Researcher: The target, a bacterial helix-turn-helix transcriptional regulator, poses a problem of mixed chemistry: an antibody Fv must meet basic side chains, acidic ones and exposed backbone within one small site.

The target sequence is MNLAKLRGVLAEKGITQRELAKKLGLTTKSVNAKLNGRCKISVDEAASMSKILELKEPSRIFFD

The starting Fv is VH: QVQLVQSGAEVKKPGASVKVSCKASGYTFTDYHMHWVRQAPGQGLEWMGYIYPKDGFKKYNEKFKGKATMTSDTSASTAYMELSSLRSDDTAVYYCARLDSEGDPVLAYWGQGTTVTVSS VL: DIVMTQSPSTLSASVGDRVTITCKASQSVLEDLAWYQQKPGKAPKLLISDATSLQSGVPSRFSGSGSGTEFTLTISSLQPDDFATYFCQQRNSISWTFGQGTKLEIK

Folding the sequences together gives this model.
């Protein structure tokens, strides 16, 4: 999982962690923890993030 | 004052479908996710998913994909949930609920519930 | 999905008792834990958000504590109005899950 690339996509698209949290139905605190590796990102969460961020190759970020 | 008013009780036969409505008032309908929660008789609460009326973005609990379809009508400030191919184990009270206004994702405002009964 | 397990499932108590209800999560949910009260025939009522934050209008005899995987709801001196079913709920994952509930009955 490439969290640095994921944060880079947010920065490139101008999407804040608060905006991402709102779309996911999560707190900004939990999204920050997930994006910094302090909390797990589930497969379902990765799928939802990919949809929200319109990722073309989500496996390159969420690759295991 | 936030108010969520749901459609009335429904009795359906197996195989039918039902569409439950939730009319919102007292706030800007498109600014908040609308959640759906079910409760089977004598059972606990199950989160079904949400819709964001502003753009139609939806998230379903995987258990209810293919069973439930959530939609909204922004001109009527109304959210809908349709259940298809009803079975007896779909008998439950279905609630719509809205988050707190402060951005904490907790369900602070609830509709009165809609009882759906599926029987032969 | 994150499994939320409440204990006990049923609790018998008397007016004036101190009662404690426990909620365990199958993985850390940080402080993303809410408590709801539900009376028969009524929608759930939000009591506590963020594990410890009491909602406006909720009596101060209710308190929440915990973080990570273990949480408690405490009623310091049980009143007749408190006989109800209580649910915990996590919102750390996008697939929200509730505990199975704890029914608080008059002894």
């Amino acid at each position: 999982m490439n969290l640095a690339k994921l944060r880079g996509v947010l920065a490139e698209k101008g999407i804040t962690q608060r905006e991402l949290a709102k779309k996911l139905g999560l707190t900004t605190k939990s999204v920050n923890a997930k994006l910094n590796g302090r909390c797990k990102i589930s497969v379902d969460e990765a799928a939802s993030m990919s949809k929200i961020l319109e990722l073309k190759e989500p496996s390159r970020i969420f690759f295991d | 004052q936030v108010q969520l008013v749901q459609s009335g009780a429904e009795v359906k036969k197996p195989g039918a479908s039902v569409k439950v409505s939730c009319k919102a008032s007292g706030y800007t309908f498109t600014d908040y996710h609308m959640h759906w929660v079910r409760q089977a008789p004598g059972q606990g609460l199950e989160w079904m998913g949400y819709i964001y009326p502003k753009d139609g973005f939806k998230k379903y609990n995987e258990k209810f994909k293919g069973k439930a379809t959530m939609t909204s009508d922004t001109s009527a400030s109304t959210a809908y949930m349709e259940l298809s191919s009803l079975r007896s184990d779909d008998t439950a009270v279905y609630y719509c609920a809205r988050l707190d206004s402060e951005g904490d994702p907790v369900l602070a405002y609830w509709g009165q519930g809609t009882t759906v009964t599926v029987s032969s | 999905d994150i499994v939320m397990t409440q204990s006990p499932s049923t609790l018998s108590a008397s007016v004036g008792d101190r009662v404690t209800i426990t909620c365990k999560a199958s993985q850390s949910v940080l402080e993303d834990l809410a408590w709801y009260q539900q009376k028969p025939g009524k929608a759930p009522k939000l009591l506590i958000s963020d594990a410890t934050s009491l909602q406006s209008g909720v009596p101060s005899r209710f308190s929440g504590s915990g973080s990570g995987t273990e949480f408690t709801l405490t009623i310091s001196s049980l009143q007749p109005d408190d006989f109800a079913t209580y649910f915990c709920q996590q919102r750390n994952s996008i697939s929200w899950t509730f505990g199975q509930g704890t029914k608080l009955e008059i002894k």

Modeller: Structures and outcomes here are computed, not measured, with each mutation's effect inferred from a predicted interface. Numbering is sequential along each chain. H: and L: mark the binder's heavy and light chains, and target residues have no prefix. Each mutant is compared with the working design, the best so far.

Researcher: In CDR-L3, L:Ser93 only grazes Leu26 and Glu45. What does L:S93D do?

Modeller: It gives a predicted gain and is carried forward. The aspartate hydrogen-bonds to Ser42 in a target loop, which apparently outweighs the like charge of nearby Glu45.

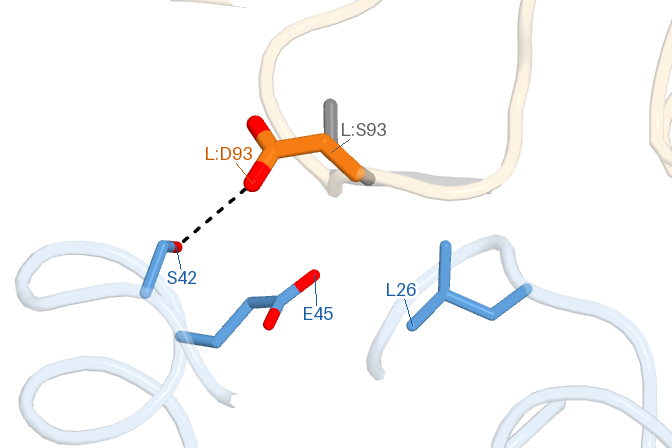
L:S93D is shown with the old side chain gray, the new one orange, and target residues Leu26, Ser42 and Glu45 blue. These views use one predicted model apiece and draw its polar contacts as dashes; the discussion ignores those that don't recur across predictions.

Researcher: H:Gly103 in CDR-H3 has no consistent contact. What about H:G103D?

Modeller: The modelled interface improves, and the mutation joins the working design. The new carboxylate forms a salt bridge with Arg18, probably helping by pairing with a charge that glycine cannot reach.

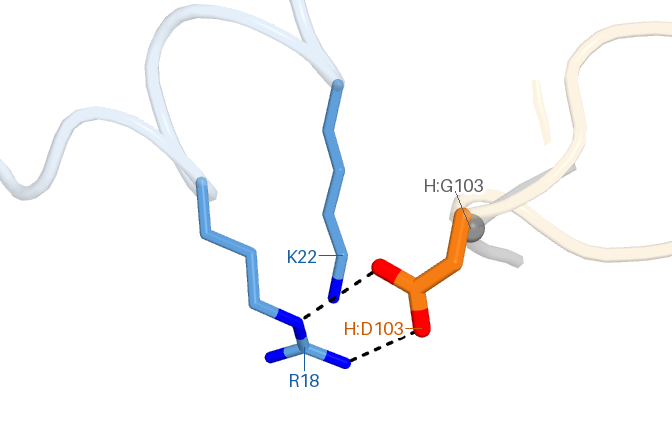
H:G103D is shown with Arg18 and Lys22.

Researcher: L:Ser95 in CDR-L3 hydrogen-bonds to Asp44. How does L:S95P fare?

Modeller: The predicted loss is large, so serine stays. No reliable pose emerges. Proline lacks both a hydroxyl and a backbone NH and restricts the loop, any of which could matter.

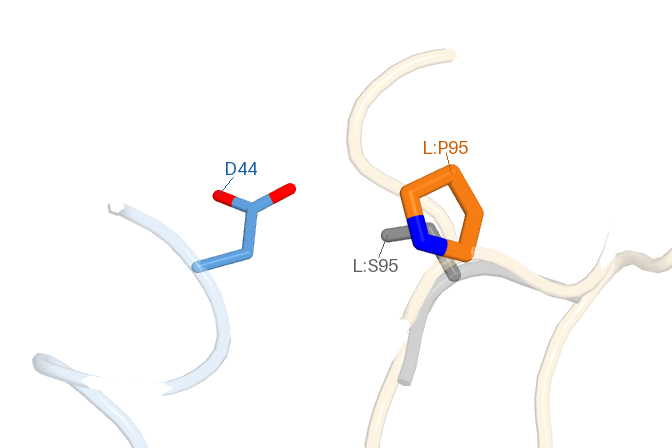
L:S95P appears beside Asp44.

Researcher: Its neighbour L:Ile94 rests against Leu24, Asp44 and Glu45, and its backbone hydrogen-bonds to Glu45. What happens with L:I94K?

Modeller: It is predicted to destabilize the complex greatly and is dropped. The pose is too uncertain for contacts to explain why. Perhaps a long, charged side chain fits poorly beside Leu24, despite the nearby acids.

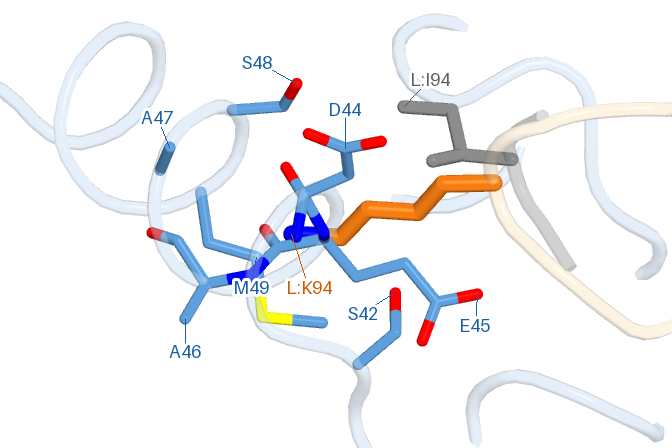
L:I94K is laid onto the working design's pose, near Ser42, Asp44, Glu45 and Ser48.

Researcher: H:Lys59 in CDR-H2 forms a salt bridge with Asp44. And H:K59R?

Modeller: That is expected to hurt, so lysine remains. Arginine keeps the charge but loses the bridge, only brushing Asp44 and Ser48. Its broader tip may not suit the geometry.

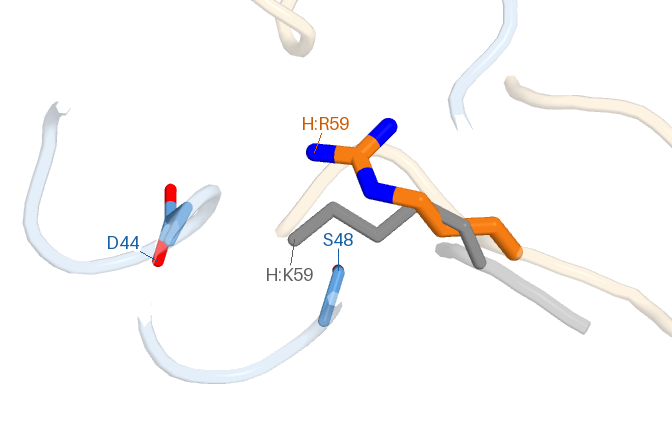
H:K59R is drawn with Asp44 and Ser48.

Researcher: What does L:S95T do at the serine that bonds to Asp44?

Modeller: The prediction is essentially unchanged, and the working design keeps serine. Threonine makes the same hydrogen bond, suggesting that either small hydroxyl side chain serves.

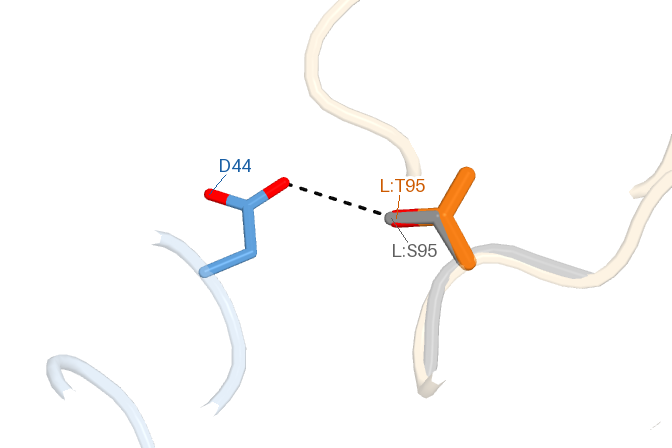
L:S95T is shown with Asp44.

Researcher: How about L:I94H, replacing the isoleucine against Leu24, Asp44 and Glu45?

Modeller: The modelled interface deteriorates, so isoleucine stays. Histidine keeps the backbone bond, lies against Leu24, Glu45 and Ser48, and hydrogen-bonds to Ser48, but no longer rests on Asp44. These contacts do not clearly explain the loss, though, as with lysine, a larger polar group may fit badly.

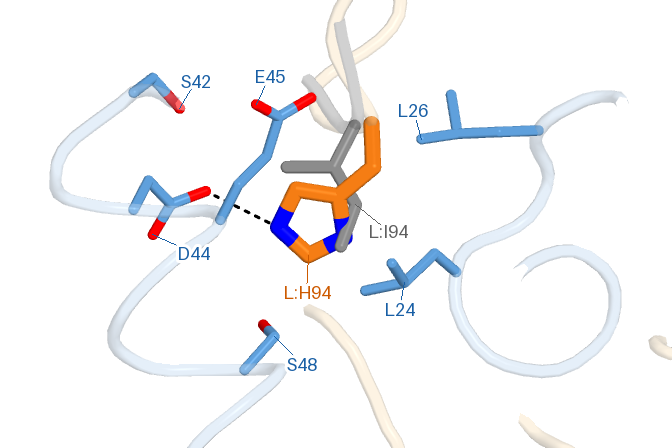
L:I94H appears among Leu24, Asp44, Glu45 and Ser48.

Researcher: H:K59D reverses the charge of the lysine paired with Asp44. What follows?

Modeller: A predicted loss, and the mutant is set aside. Aspartate hydrogen-bonds to Ser48, the H:Lys58 backbone bonds to Lys51, and L:Trp96 settles against Gly25. These seem not to replace the salt bridge, which both substitutions here lose.

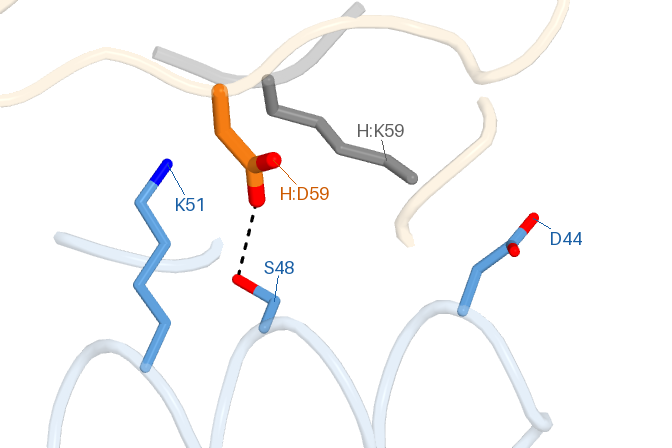
H:K59D is drawn with Asp44, Ser48 and Lys51.

Researcher: And L:S95F, exchanging the hydroxyl that bonds to Asp44 for an aromatic ring?

Modeller: It is expected to hurt and is not kept. Phenylalanine hardly contacts Asp44. Given that threonine is tolerated, the missing hydrogen bond is a likely cause, although bulk may contribute.

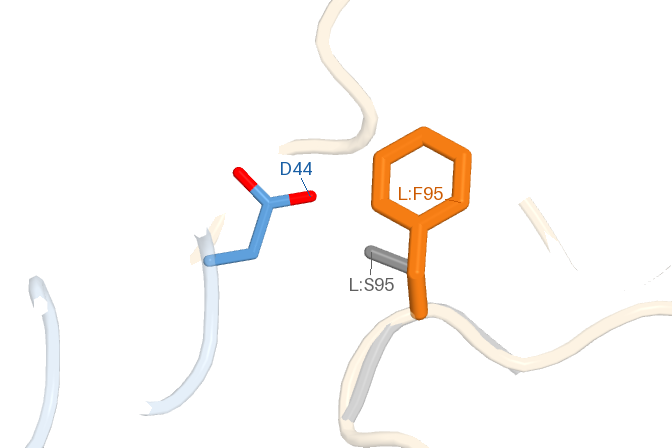
L:S95F appears beside Asp44.

Researcher: L:Asp32 in CDR-L1 hydrogen-bonds to Thr27. What does L:D32N do?

Modeller: The modelled interface deteriorates sharply, so aspartate stays. Asparagine merely skims Thr27 and Ser30, and a new salt bridge from H:Glu102 to Lys22 does not compensate. The bond to Thr27 may need the stronger acceptor that a carboxylate provides.

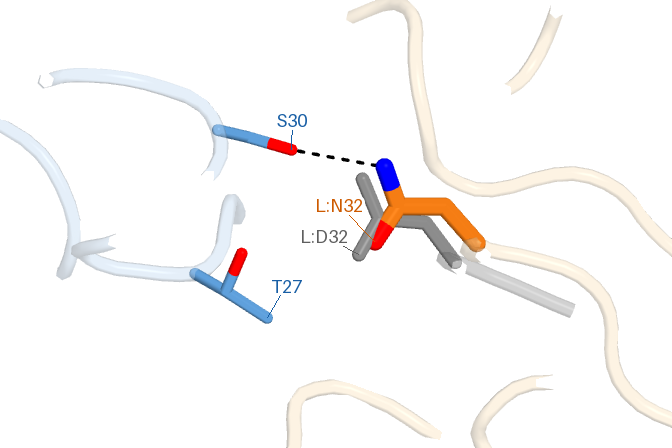
L:D32N is shown with Thr27 and Ser30.

Researcher: In the working design, H:Tyr52 of CDR-H2 just brushes Lys23. What about H:Y52F?

Modeller: It is predicted to be about neutral, and tyrosine is retained. Phenylalanine makes no persistent contact, so the hydroxyl seems to contribute little in this setting.

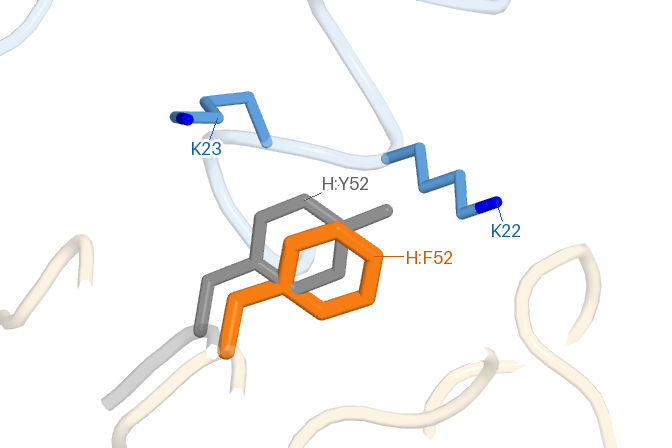
H:Y52F is drawn with Lys22 and Lys23.

Researcher: H:Pro105 in CDR-H3 lies against the loop of Gly25, Leu26 and Thr27. How does H:P105L fare?

Modeller: It brings a large predicted loss and is dropped. Leucine touches the same residues, so contacts do not explain this. Proline's rigidity may hold CDR-H3 in a suitable shape.

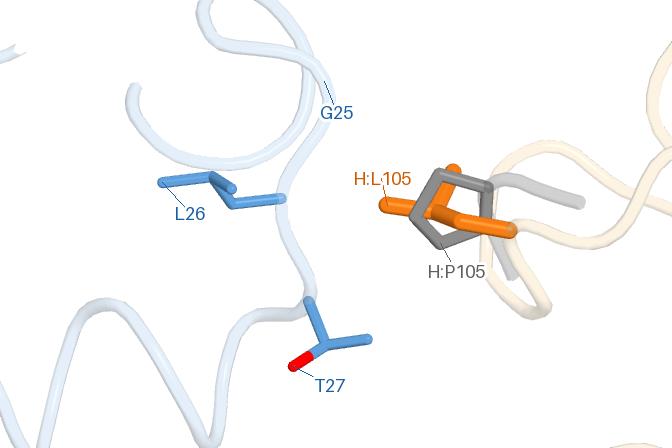
H:P105L appears with Gly25, Leu26 and Thr27.

Researcher: H:His33 in CDR-H1 hydrogen-bonds to the backbone of Lys22. What happens with H:H33Y?

Modeller: It is predicted to destabilize the complex, so histidine remains. Tyrosine leans on Lys22 and Lys23 without that bond, while H:Glu102 gains a salt bridge to Lys22. The larger ring may be awkward against this helix.

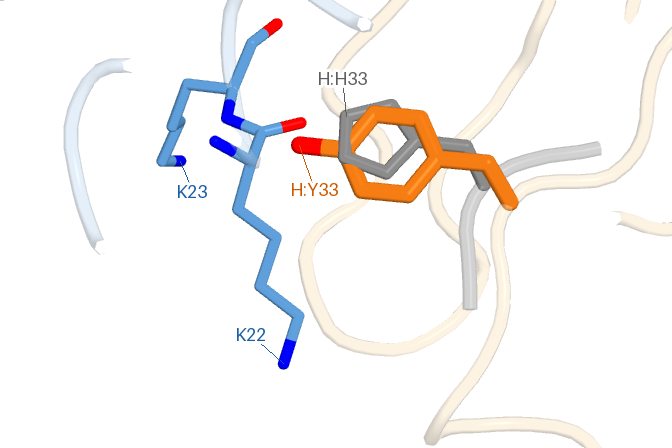
H:H33Y is shown with Lys22 and Lys23.

Researcher: L:I94A shortens the side chain that meets Leu24, Asp44 and Glu45. What is the result?

Modeller: The prediction barely moves, and isoleucine stays. Alanine keeps the backbone bond and packing with Glu45, while L:Asp93 comes near the like charge of Asp44. Isoleucine's extra packing thus seems less important than avoiding a large polar group.

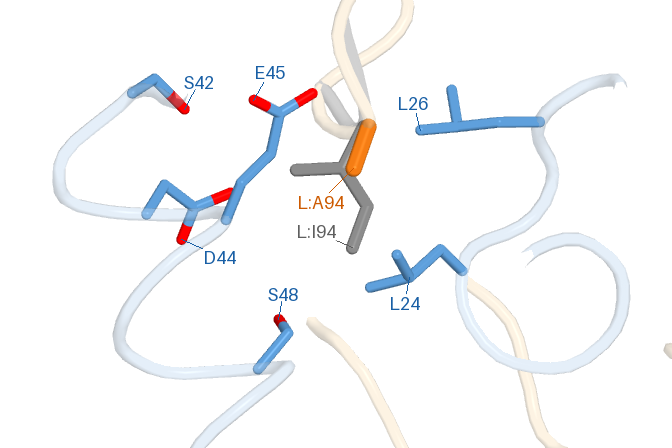
L:I94A appears among Leu24, Asp44, Glu45 and Ser48.

Researcher: And H:H33A, at the histidine bonded to the Lys22 backbone?

Modeller: The modelled interface holds level, and the mutation is not adopted. Alanine makes no lasting contact, but H:Tyr52 meets Lys23, and H:Glu102 forms salt bridges with Arg18 and Lys22. Histidine's bond looks replaceable, which points to bulk as tyrosine's problem.

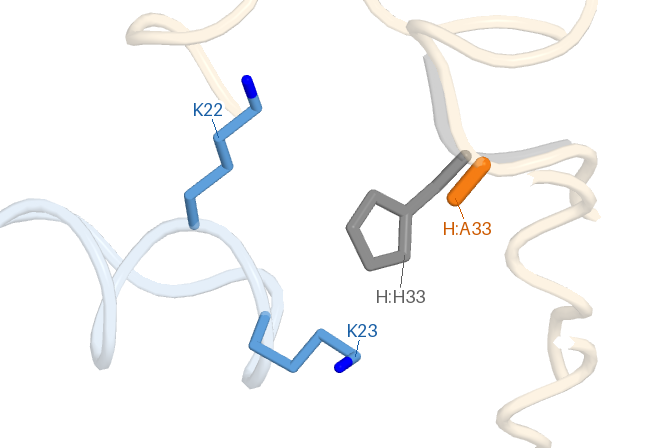
H:H33A is drawn with Lys22 and Lys23.

Researcher: L:Arg91 in CDR-L3 grazes Gly25, Leu26 and Thr27. What does L:R91Y do?

Modeller: It is expected to help and enters the working design. Tyrosine packs against Thr27. Elsewhere, H:His33 and H:Tyr52 settle against Lys23, and H:Glu102 forms a salt bridge with Lys22. A neutral ring may seat better than a cation on this loop between lysine-bearing helices.

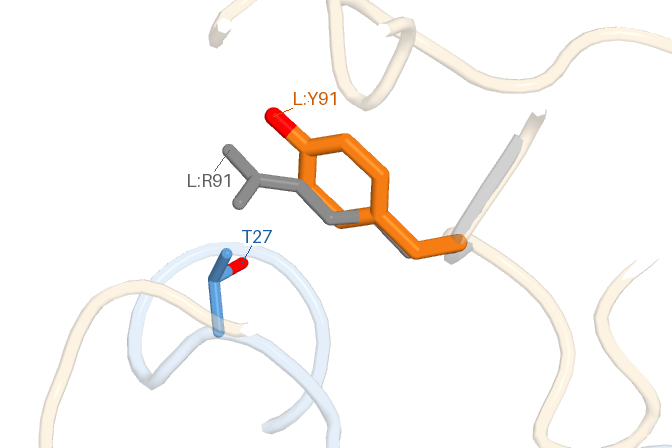
L:R91Y is shown with Thr27.

Researcher: With that tyrosine present, L:Ser95 still bonds to Asp44. How does L:S95P fare now?

Modeller: Again the predicted loss is large, and serine stays. Proline scarcely reaches Asp44, L:Asp93 loses its bond to Ser42, and H:Tyr52 no longer packs against Lys23. New contacts link H:Lys59 to Ser48, L:Leu30 to Cys39 and L:Asp93 to Lys34, suggesting a shift into a less favorable arrangement.

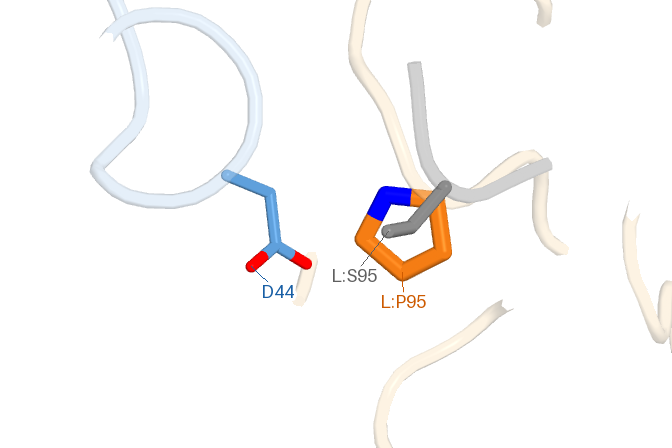
L:S95P is drawn beside Asp44.

Researcher: Which design is best overall?

Modeller: The one combining L:S93D, H:G103D and L:R91Y, a large predicted gain over the start, with a confidently modelled interface.

Its sequence is VH: QVQLVQSGAEVKKPGASVKVSCKASGYTFTDYHMHWVRQAPGQGLEWMGYIYPKDGFKKYNEKFKGKATMTSDTSASTAYMELSSLRSDDTAVYYCARLDSEDDPVLAYWGQGTTVTVSS VL: DIVMTQSPSTLSASVGDRVTITCKASQSVLEDLAWYQQKPGKAPKLLISDATSLQSGVPSRFSGSGSGTEFTLTISSLQPDDFATYFCQQYNDISWTFGQGTKLEIK

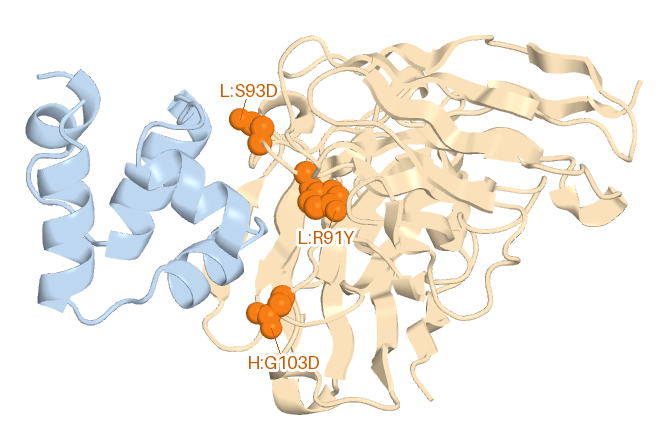
The whole complex is shown with the target pale blue, the binder pale orange, and side chains that differ from the start as orange spheres.

Researcher: What does this target want from a binder?

Modeller: The predictions favor well-placed opposite charges: aspartate at H:103 for Arg18, and lysine, rather than arginine or aspartate, at H:59 for Asp44. Other binder acids pair with Lys22, Lys23 and Lys29, though no mutant isolates their value. The loop from Gly25 to Thr27 is best met by proline at H:105, tyrosine at L:91 and a carboxylate at L:32. Around Ser42 and Asp44, the predictions prefer aspartate at L:93, a small or medium nonpolar residue at L:94 and a small hydroxyl side chain at L:95.

They disfavor proline or phenylalanine at L:95, large polar groups at L:94 and tyrosine at H:33. Even an amide at L:32, or a leucine at H:105 that keeps the same contacts, is expected to hurt greatly.